Changing an antibody Fv against a heavy-metal-associated domain

The target is a heavy-metal-associated domain-containing protein from a Candidatus Woesearchaeota archaeon, possibly just one domain of it. The site spans helices and adjoining loops, with hydrophobic side chains lying near acidic ones.

Target sequence: MKTTITVKGTHCQSCAVLIKDICSEIPGVVRCDVDVKTGKTVIEHTGKLDLAKIKKEIESVGKYTVVV

Starting binder: VH: EVQLVESGAEVKKPGASVKVSCKASGYTSTRNYIHWVRQAPGQRLEWMGWIRIDTGFTKYSQKFQDRVTITRDTSASTAYMELSSLRSEDTAIYYCARRDYVYDSSTGSAKYSVAGYWGQGTLVTVSS VL: QSALTQPASVSGSPGQSITISCTGTSSDVGDLLGVSWFQQHPGKAPKLMLYDVSNRASGVSSRFSGSKSGNTASLTISGLQAEDEADYYCSSYLSGGKHVFGGGTKLTVL

The prefixes H: and L: mark the binder's heavy and light chains, each numbered sequentially, and unprefixed residues belong to the target. All structures and binding effects here are computed, not measured. Each mutant is built on and compared with the reference, the best design so far.

At the start, H:Arg31 and H:Arg52 form salt bridges with Glu25 and Glu57, and H:Arg99 with Asp21. The long CDR-H3 loop reaches past Leu18 to His11 and Tyr64.

Together, H:p.Tyr101Phe and H:p.Thr107Trp in CDR-H3 are predicted to disfavor binding. Without the hydroxyl, H:Phe101 loses the hydrogen bond to Asp21, though it keeps Leu18 and reaches Val61. H:Trp107 still rests on His11 but lacks threonine's backbone hydrogen bond to it. The lost polar contacts may outweigh the added packing, and the starting design remains the reference.

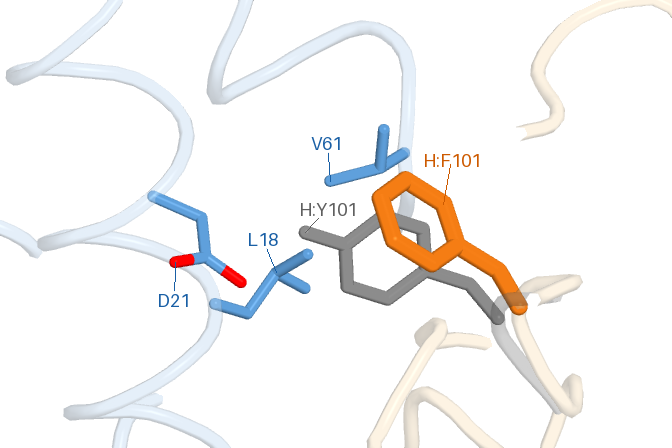
H:p.Tyr101Phe near target Leu18, Asp21 and Val61, with the old side chain gray, the new one orange and the target's residues blue. Here and below, any dashes link polar atoms that lie close in one sampled model; the text counts only contacts that most of the models share.

For H:p.Tyr101Phe, H:p.Ser109Tyr and L:p.Lys98Leu, the predicted call is reduced binding. H:Phe101 again gives up Asp21, this time touching only Leu18. H:Ser109 had a hydrogen bond to the Gly9 backbone and lay against Tyr64; the bulkier tyrosine loses both and leans on Gly9 and His11 instead. Light position 98 has no lasting target contact either way. Nothing is kept.

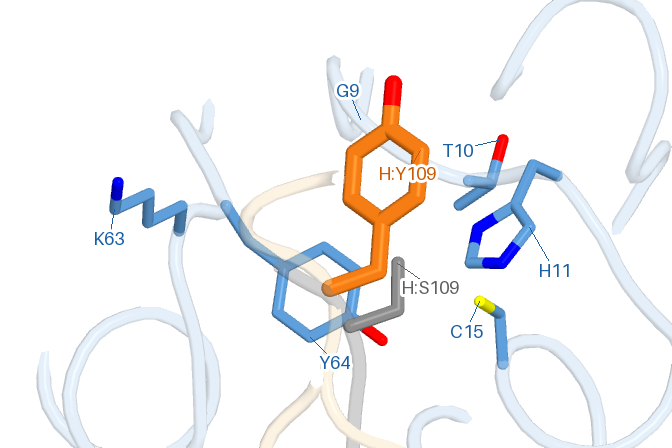
H:p.Ser109Tyr with target Gly9, His11, Lys63 and Tyr64.

With H:p.Phe57Val, H:p.Tyr101Phe, H:p.Ser109Asn and L:p.Gly97Gln, the binder is likely tighter than the reference, by prediction. The pose shifts, and H:Phe101 settles among Leu18, Ile22 and Val61, a hydrophobic patch suited to its nonpolar ring. H:Asn109, whose amide can both donate and accept, hydrogen-bonds to the backbones of Gly9 and Lys63 while lying against Gly62 and Tyr64. L:Gln97 meets Asp21, and the smaller H:Val57 only grazes Glu25. H:Ala110 gains a backbone hydrogen bond with Val61, while H:Arg99 loses its salt bridge. No swap can take sole credit, and all four enter the new reference.

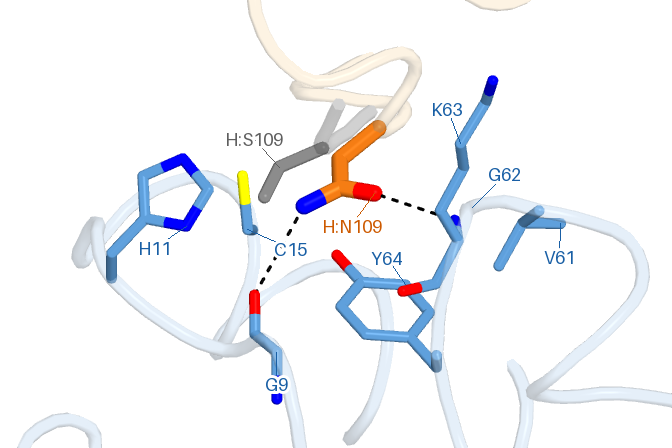
H:p.Ser109Asn with target Gly9, Gly62, Lys63 and Tyr64.

The CDR-H3 swaps H:p.Arg99Ala and H:p.Thr107Trp are expected to disfavor binding. Heavy position 99 now has no stable target contact as either residue. H:Trp107 leaves His11, where threonine sat, for Ser14. That displacement may be the cost, and the pair is dropped.

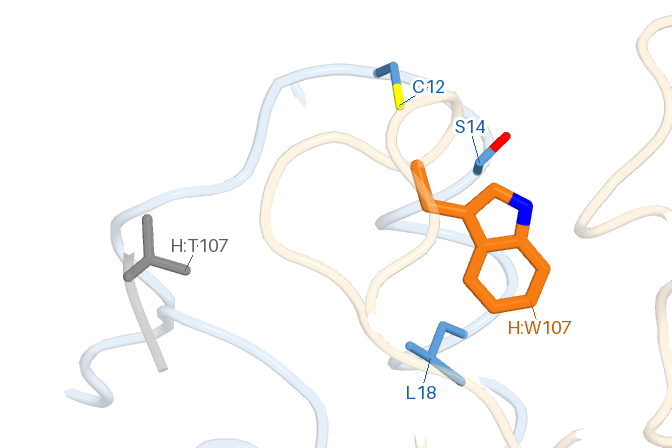
H:p.Thr107Trp near target Cys12 and Ser14, with the old binder laid onto the new pose.

The prediction for H:p.Asp100Glu, H:p.Thr107Trp and H:p.Tyr112Phe is weaker binding. H:Trp107 moves from His11 to Cys12, H:Glu100 stays off the target, and heavy position 112 remains marginal. Val61 loses its contacts with both H:Phe101 and H:Ala110, suggesting that the loop sits less snugly. The reference stands.

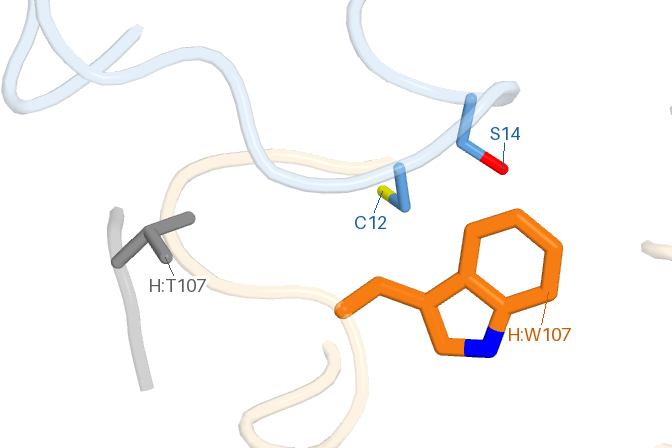
H:p.Thr107Trp near target Cys12 and Ser14, with the old binder superimposed on the new pose.

A mutant with H:p.Tyr103Lys, H:p.Tyr112Asn and L:p.Leu94Ile is modelled as likely looser. H:Lys103 and L:Ile94 lose faint contacts with Val61 and Asp21, respectively. Yet H:Asn112 reaches Val17 and H:Arg99 recovers its salt bridge, so the contacts do not readily explain the result. These swaps are set aside.

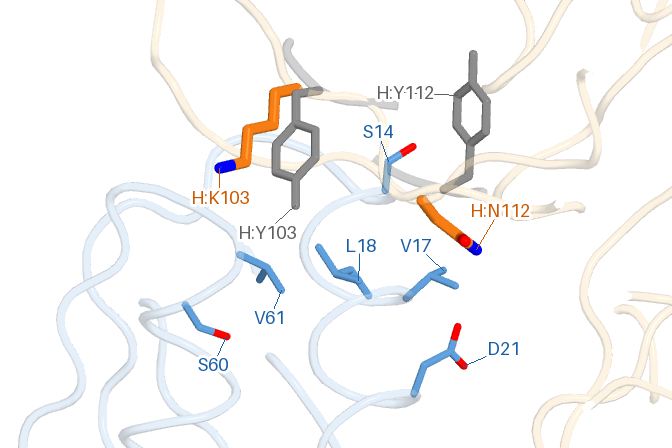
H:p.Tyr112Asn and H:p.Tyr103Lys with target Val17, Leu18 and Val61.

Combining H:p.Tyr33Glu, H:p.Phe101Asn and L:p.Ser95Pro is predicted to work against binding. In CDR-H1, H:Tyr33 had a hydrogen bond to Glu25, whereas glutamate puts a negative charge near both Glu25 and Asp21. Polar H:Asn101 abandons the hydrophobic patch, L:Pro95 loses serine's slight contacts, and the pose shifts. Charge repulsion and lost packing are both plausible causes. The reference is unchanged.

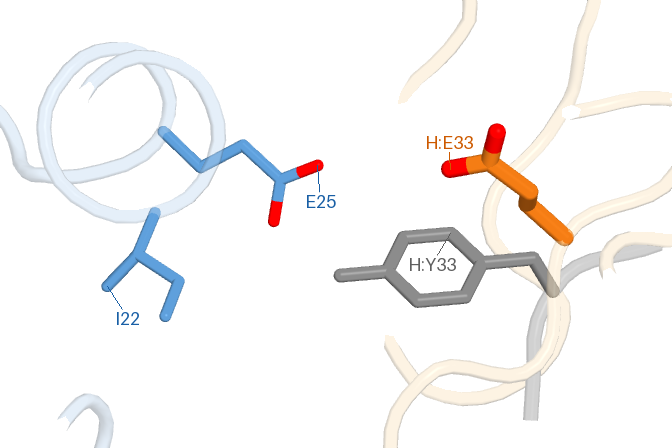
H:p.Tyr33Glu with target Ile22 and Glu25.

For H:p.Ala115Leu with L:p.Gln97Gly, the computed call is enhanced binding. Heavy position 115 makes no lasting target contact before or after, and glycine merely brushes Asp21 where glutamine lay against it. The contacts do not explain the gain, though leucine might help support CDR-H3 from within. This mutant becomes the reference.

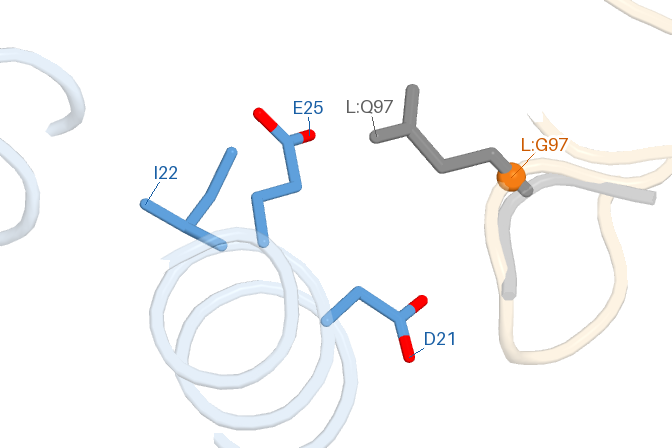
L:p.Gln97Gly with target Asp21, Ile22 and Glu25.

With H:p.Arg99Ala, H:p.Tyr112Phe and L:p.Gly97Gln, the binder is expected to be tighter than the reference. The restored glutamine in CDR-L3 lies against Asp21 and now also hydrogen-bonds to Glu25, a natural pairing of amide and carboxylate. H:Ala99 has no target contact, and H:Phe112 trades tyrosine's contact with Ser14 for a light touch on Leu18. Both heavy-chain swaps appeared earlier in mutants predicted to be weaker, so a group's outcome does not settle each member's worth. All three are carried forward.

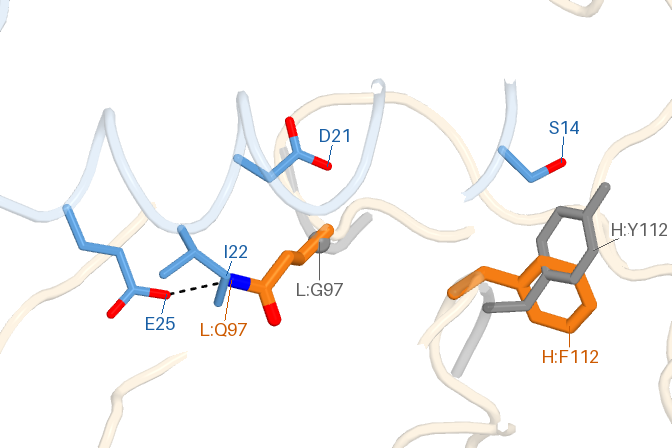
L:p.Gly97Gln and H:p.Tyr112Phe with target Ser14, Asp21 and Glu25.

In CDR-H3, H:p.Ser106Glu and H:p.Thr107Trp have a roughly neutral predicted influence on binding. H:Glu106 stays clear of the target, and H:Trp107 rests on His11 as threonine did. The larger ring finds no new partner, and the reference stays.

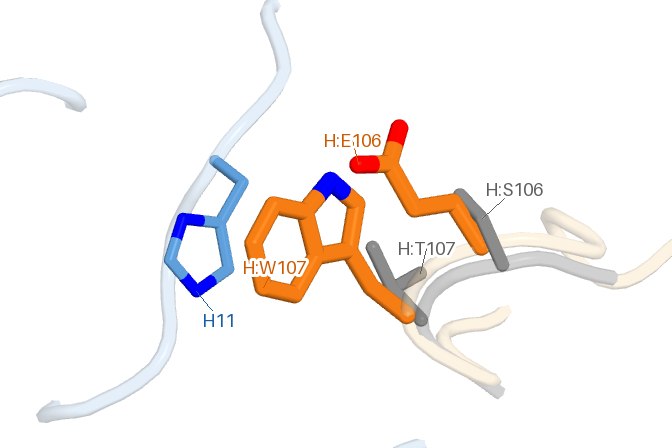
H:p.Thr107Trp and H:p.Ser106Glu near target His11.

The predicted call on H:p.Tyr33Arg, H:p.Asn109Val, H:p.Lys111Met and L:p.Gly96Lys is greatly reduced binding. H:Arg33 gains salt bridges with Asp21 and Glu25, and H:Met111 reaches His11 and Cys12. However, the nonpolar side chain of H:Val109 cannot replace asparagine's hydrogen bonds to Gly9 and Lys63. L:Lys96 loses glycine's backbone bond to Asp21, L:Ser95 also lets go of Asp21, and H:Phe101 leaves Ile22. The new salt bridges apparently cannot offset these losses, and the mutant is discarded.

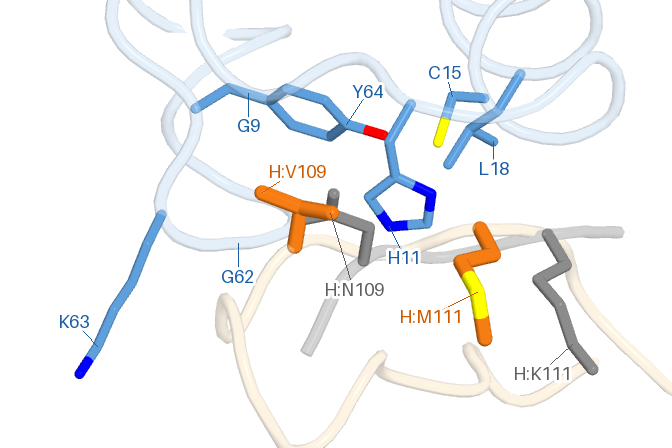
H:p.Asn109Val and H:p.Lys111Met with target Gly9, His11, Lys63 and Tyr64.

With H:p.Asp100Glu, H:p.Thr107Trp and H:p.Val114Ile, the binder is modelled as far looser. H:Trp107 spreads over His11, Cys12 and Ser14, while the other swapped positions stay off the target. Meanwhile H:Phe101 loses Leu18 and Ile22, so the extra contact at the loop tip may come at the expense of the hydrophobic patch. None is kept.

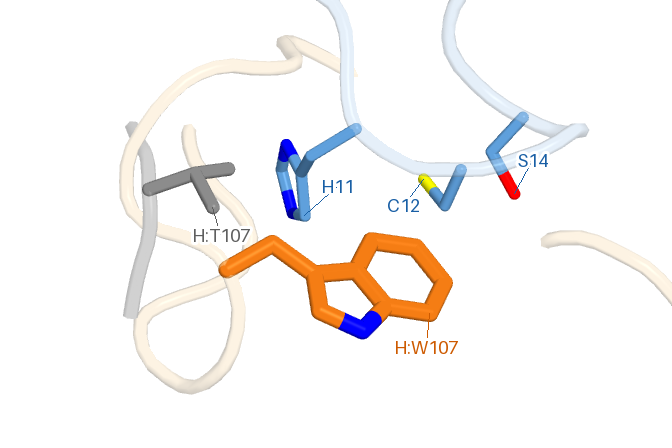
H:p.Thr107Trp with target His11, Cys12 and Ser14.

Pairing H:p.Thr107Trp with L:p.Leu33Met in CDR-L1 is predicted to leave binding about the same. Tryptophan keeps His11, and methionine sits more firmly against Ser14 than leucine did. H:Phe101 loses Ile22 and L:Gln97 no longer lies against Asp21, so gains and losses may cancel. The reference holds.

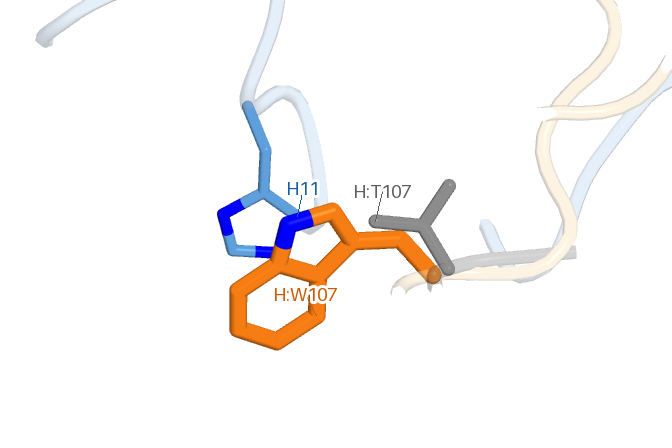
H:p.Thr107Trp beside target His11.

For H:p.Arg52Asn, H:p.Phe101Val, H:p.Ala110Leu and L:p.Leu33Thr, the prediction is much weaker binding. No reliable pose emerges, so the new contacts are unknown. The swaps remove the CDR-H2 charge that paired with Glu25 and Glu57, shrink the side chain covering the hydrophobic patch, and add bulk beside Val61. Any of these could contribute, and all four swaps are dropped.

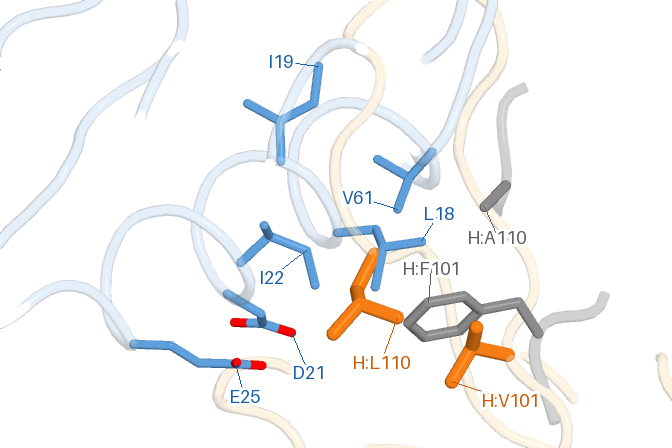
H:p.Ala110Leu and H:p.Phe101Val near target Leu18, Ile22 and Val61, with the mutant laid onto the reference pose.

A binder carrying H:p.Lys111His and L:p.Ser95Asp is likely far looser, by prediction. H:His111 rests on Ser14, which lysine only skimmed. L:Asp95 exchanges serine's hydrogen bond to Asp21 for a salt bridge with Lys20, but an acid is a poor partner for Asp21. H:Phe101 also loses Ile22 and H:Asn109 its bond to Gly9, suggesting a wider disturbance. The reference is retained.

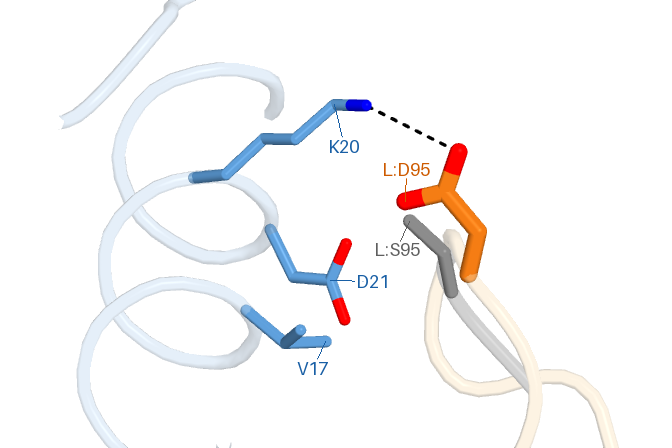
L:p.Ser95Asp with target Val17, Lys20 and Asp21.

Within CDR-H3, H:p.Phe101Tyr, H:p.Thr107Pro and H:p.Phe112Ile are predicted to disfavor binding. H:Pro107 keeps His11 and H:Ile112 still grazes Leu18, but H:Tyr101 holds no stable target contact. Its hydroxyl may fit the hydrophobic patch poorly in this pose, although tyrosine did reach Leu18 in the starting one. H:Asn109 also slips from Gly62, Lys63 and Tyr64 toward His11. These swaps are not kept.

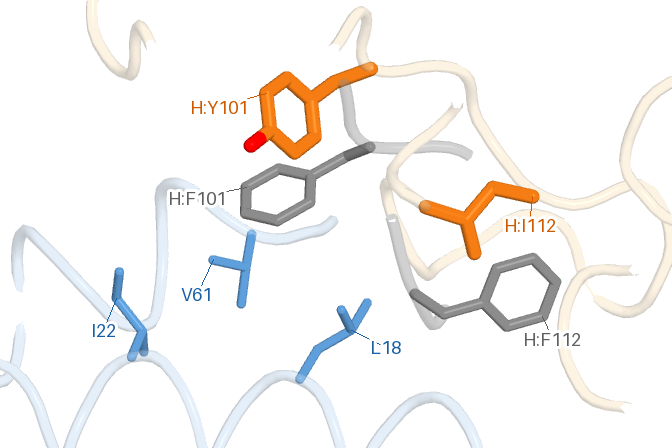
H:p.Phe101Tyr and H:p.Phe112Ile with target Leu18, Ile22 and Val61.

The best design overall carries H:p.Phe57Val, H:p.Arg99Ala, H:p.Tyr101Phe, H:p.Ser109Asn, H:p.Tyr112Phe, H:p.Ala115Leu and L:p.Gly97Gln. It is predicted to bind far better than the start, with a confidently modelled interface.

Final binder: VH: EVQLVESGAEVKKPGASVKVSCKASGYTSTRNYIHWVRQAPGQRLEWMGWIRIDTGVTKYSQKFQDRVTITRDTSASTAYMELSSLRSEDTAIYYCARADFVYDSSTGNAKFSVLGYWGQGTLVTVSS VL: QSALTQPASVSGSPGQSITISCTGTSSDVGDLLGVSWFQQHPGKAPKLMLYDVSNRASGVSSRFSGSKSGNTASLTISGLQAEDEADYYCSSYLSGQKHVFGGGTKLTVL

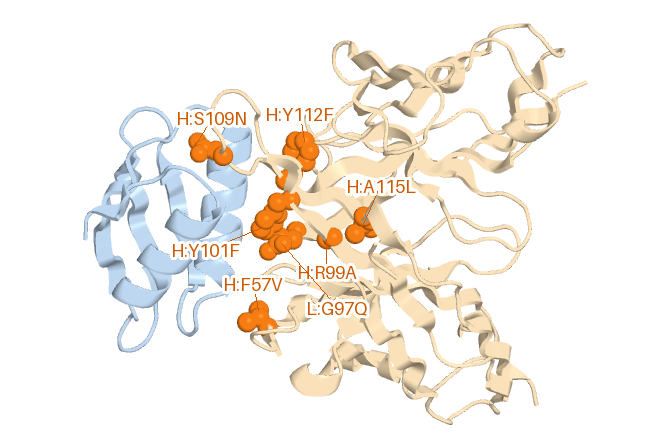
The whole final complex, with the target pale blue, the binder pale orange and side chains that differ from the start as orange spheres.

For this target, the predictions favor a nonpolar aromatic ring, H:Phe101, against Leu18, Ile22 and Val61, with small H:Ala110 bonding to the Val61 backbone. They favor a compact polar side chain, H:Asn109, for the backbones of Gly9 and Lys63. The acidic face suits positive charges and hydrogen-bond donors: H:Arg31 and H:Arg52 at Glu57, H:Arg52, H:Tyr33 and L:Gln97 at Glu25, and L:Tyr93, L:Ser95 and the L:Gly96 backbone at Asp21. Threonine suffices beside His11, where tryptophan never features in a predicted gain.

Because the swaps came in groups, the cautions are inferences. The predictions argue against acids facing Asp21 or Glu25, smaller or more polar side chains at heavy position 101, bulky or nonpolar ones at heavy position 109, and new salt bridges gained at the cost of the existing fit.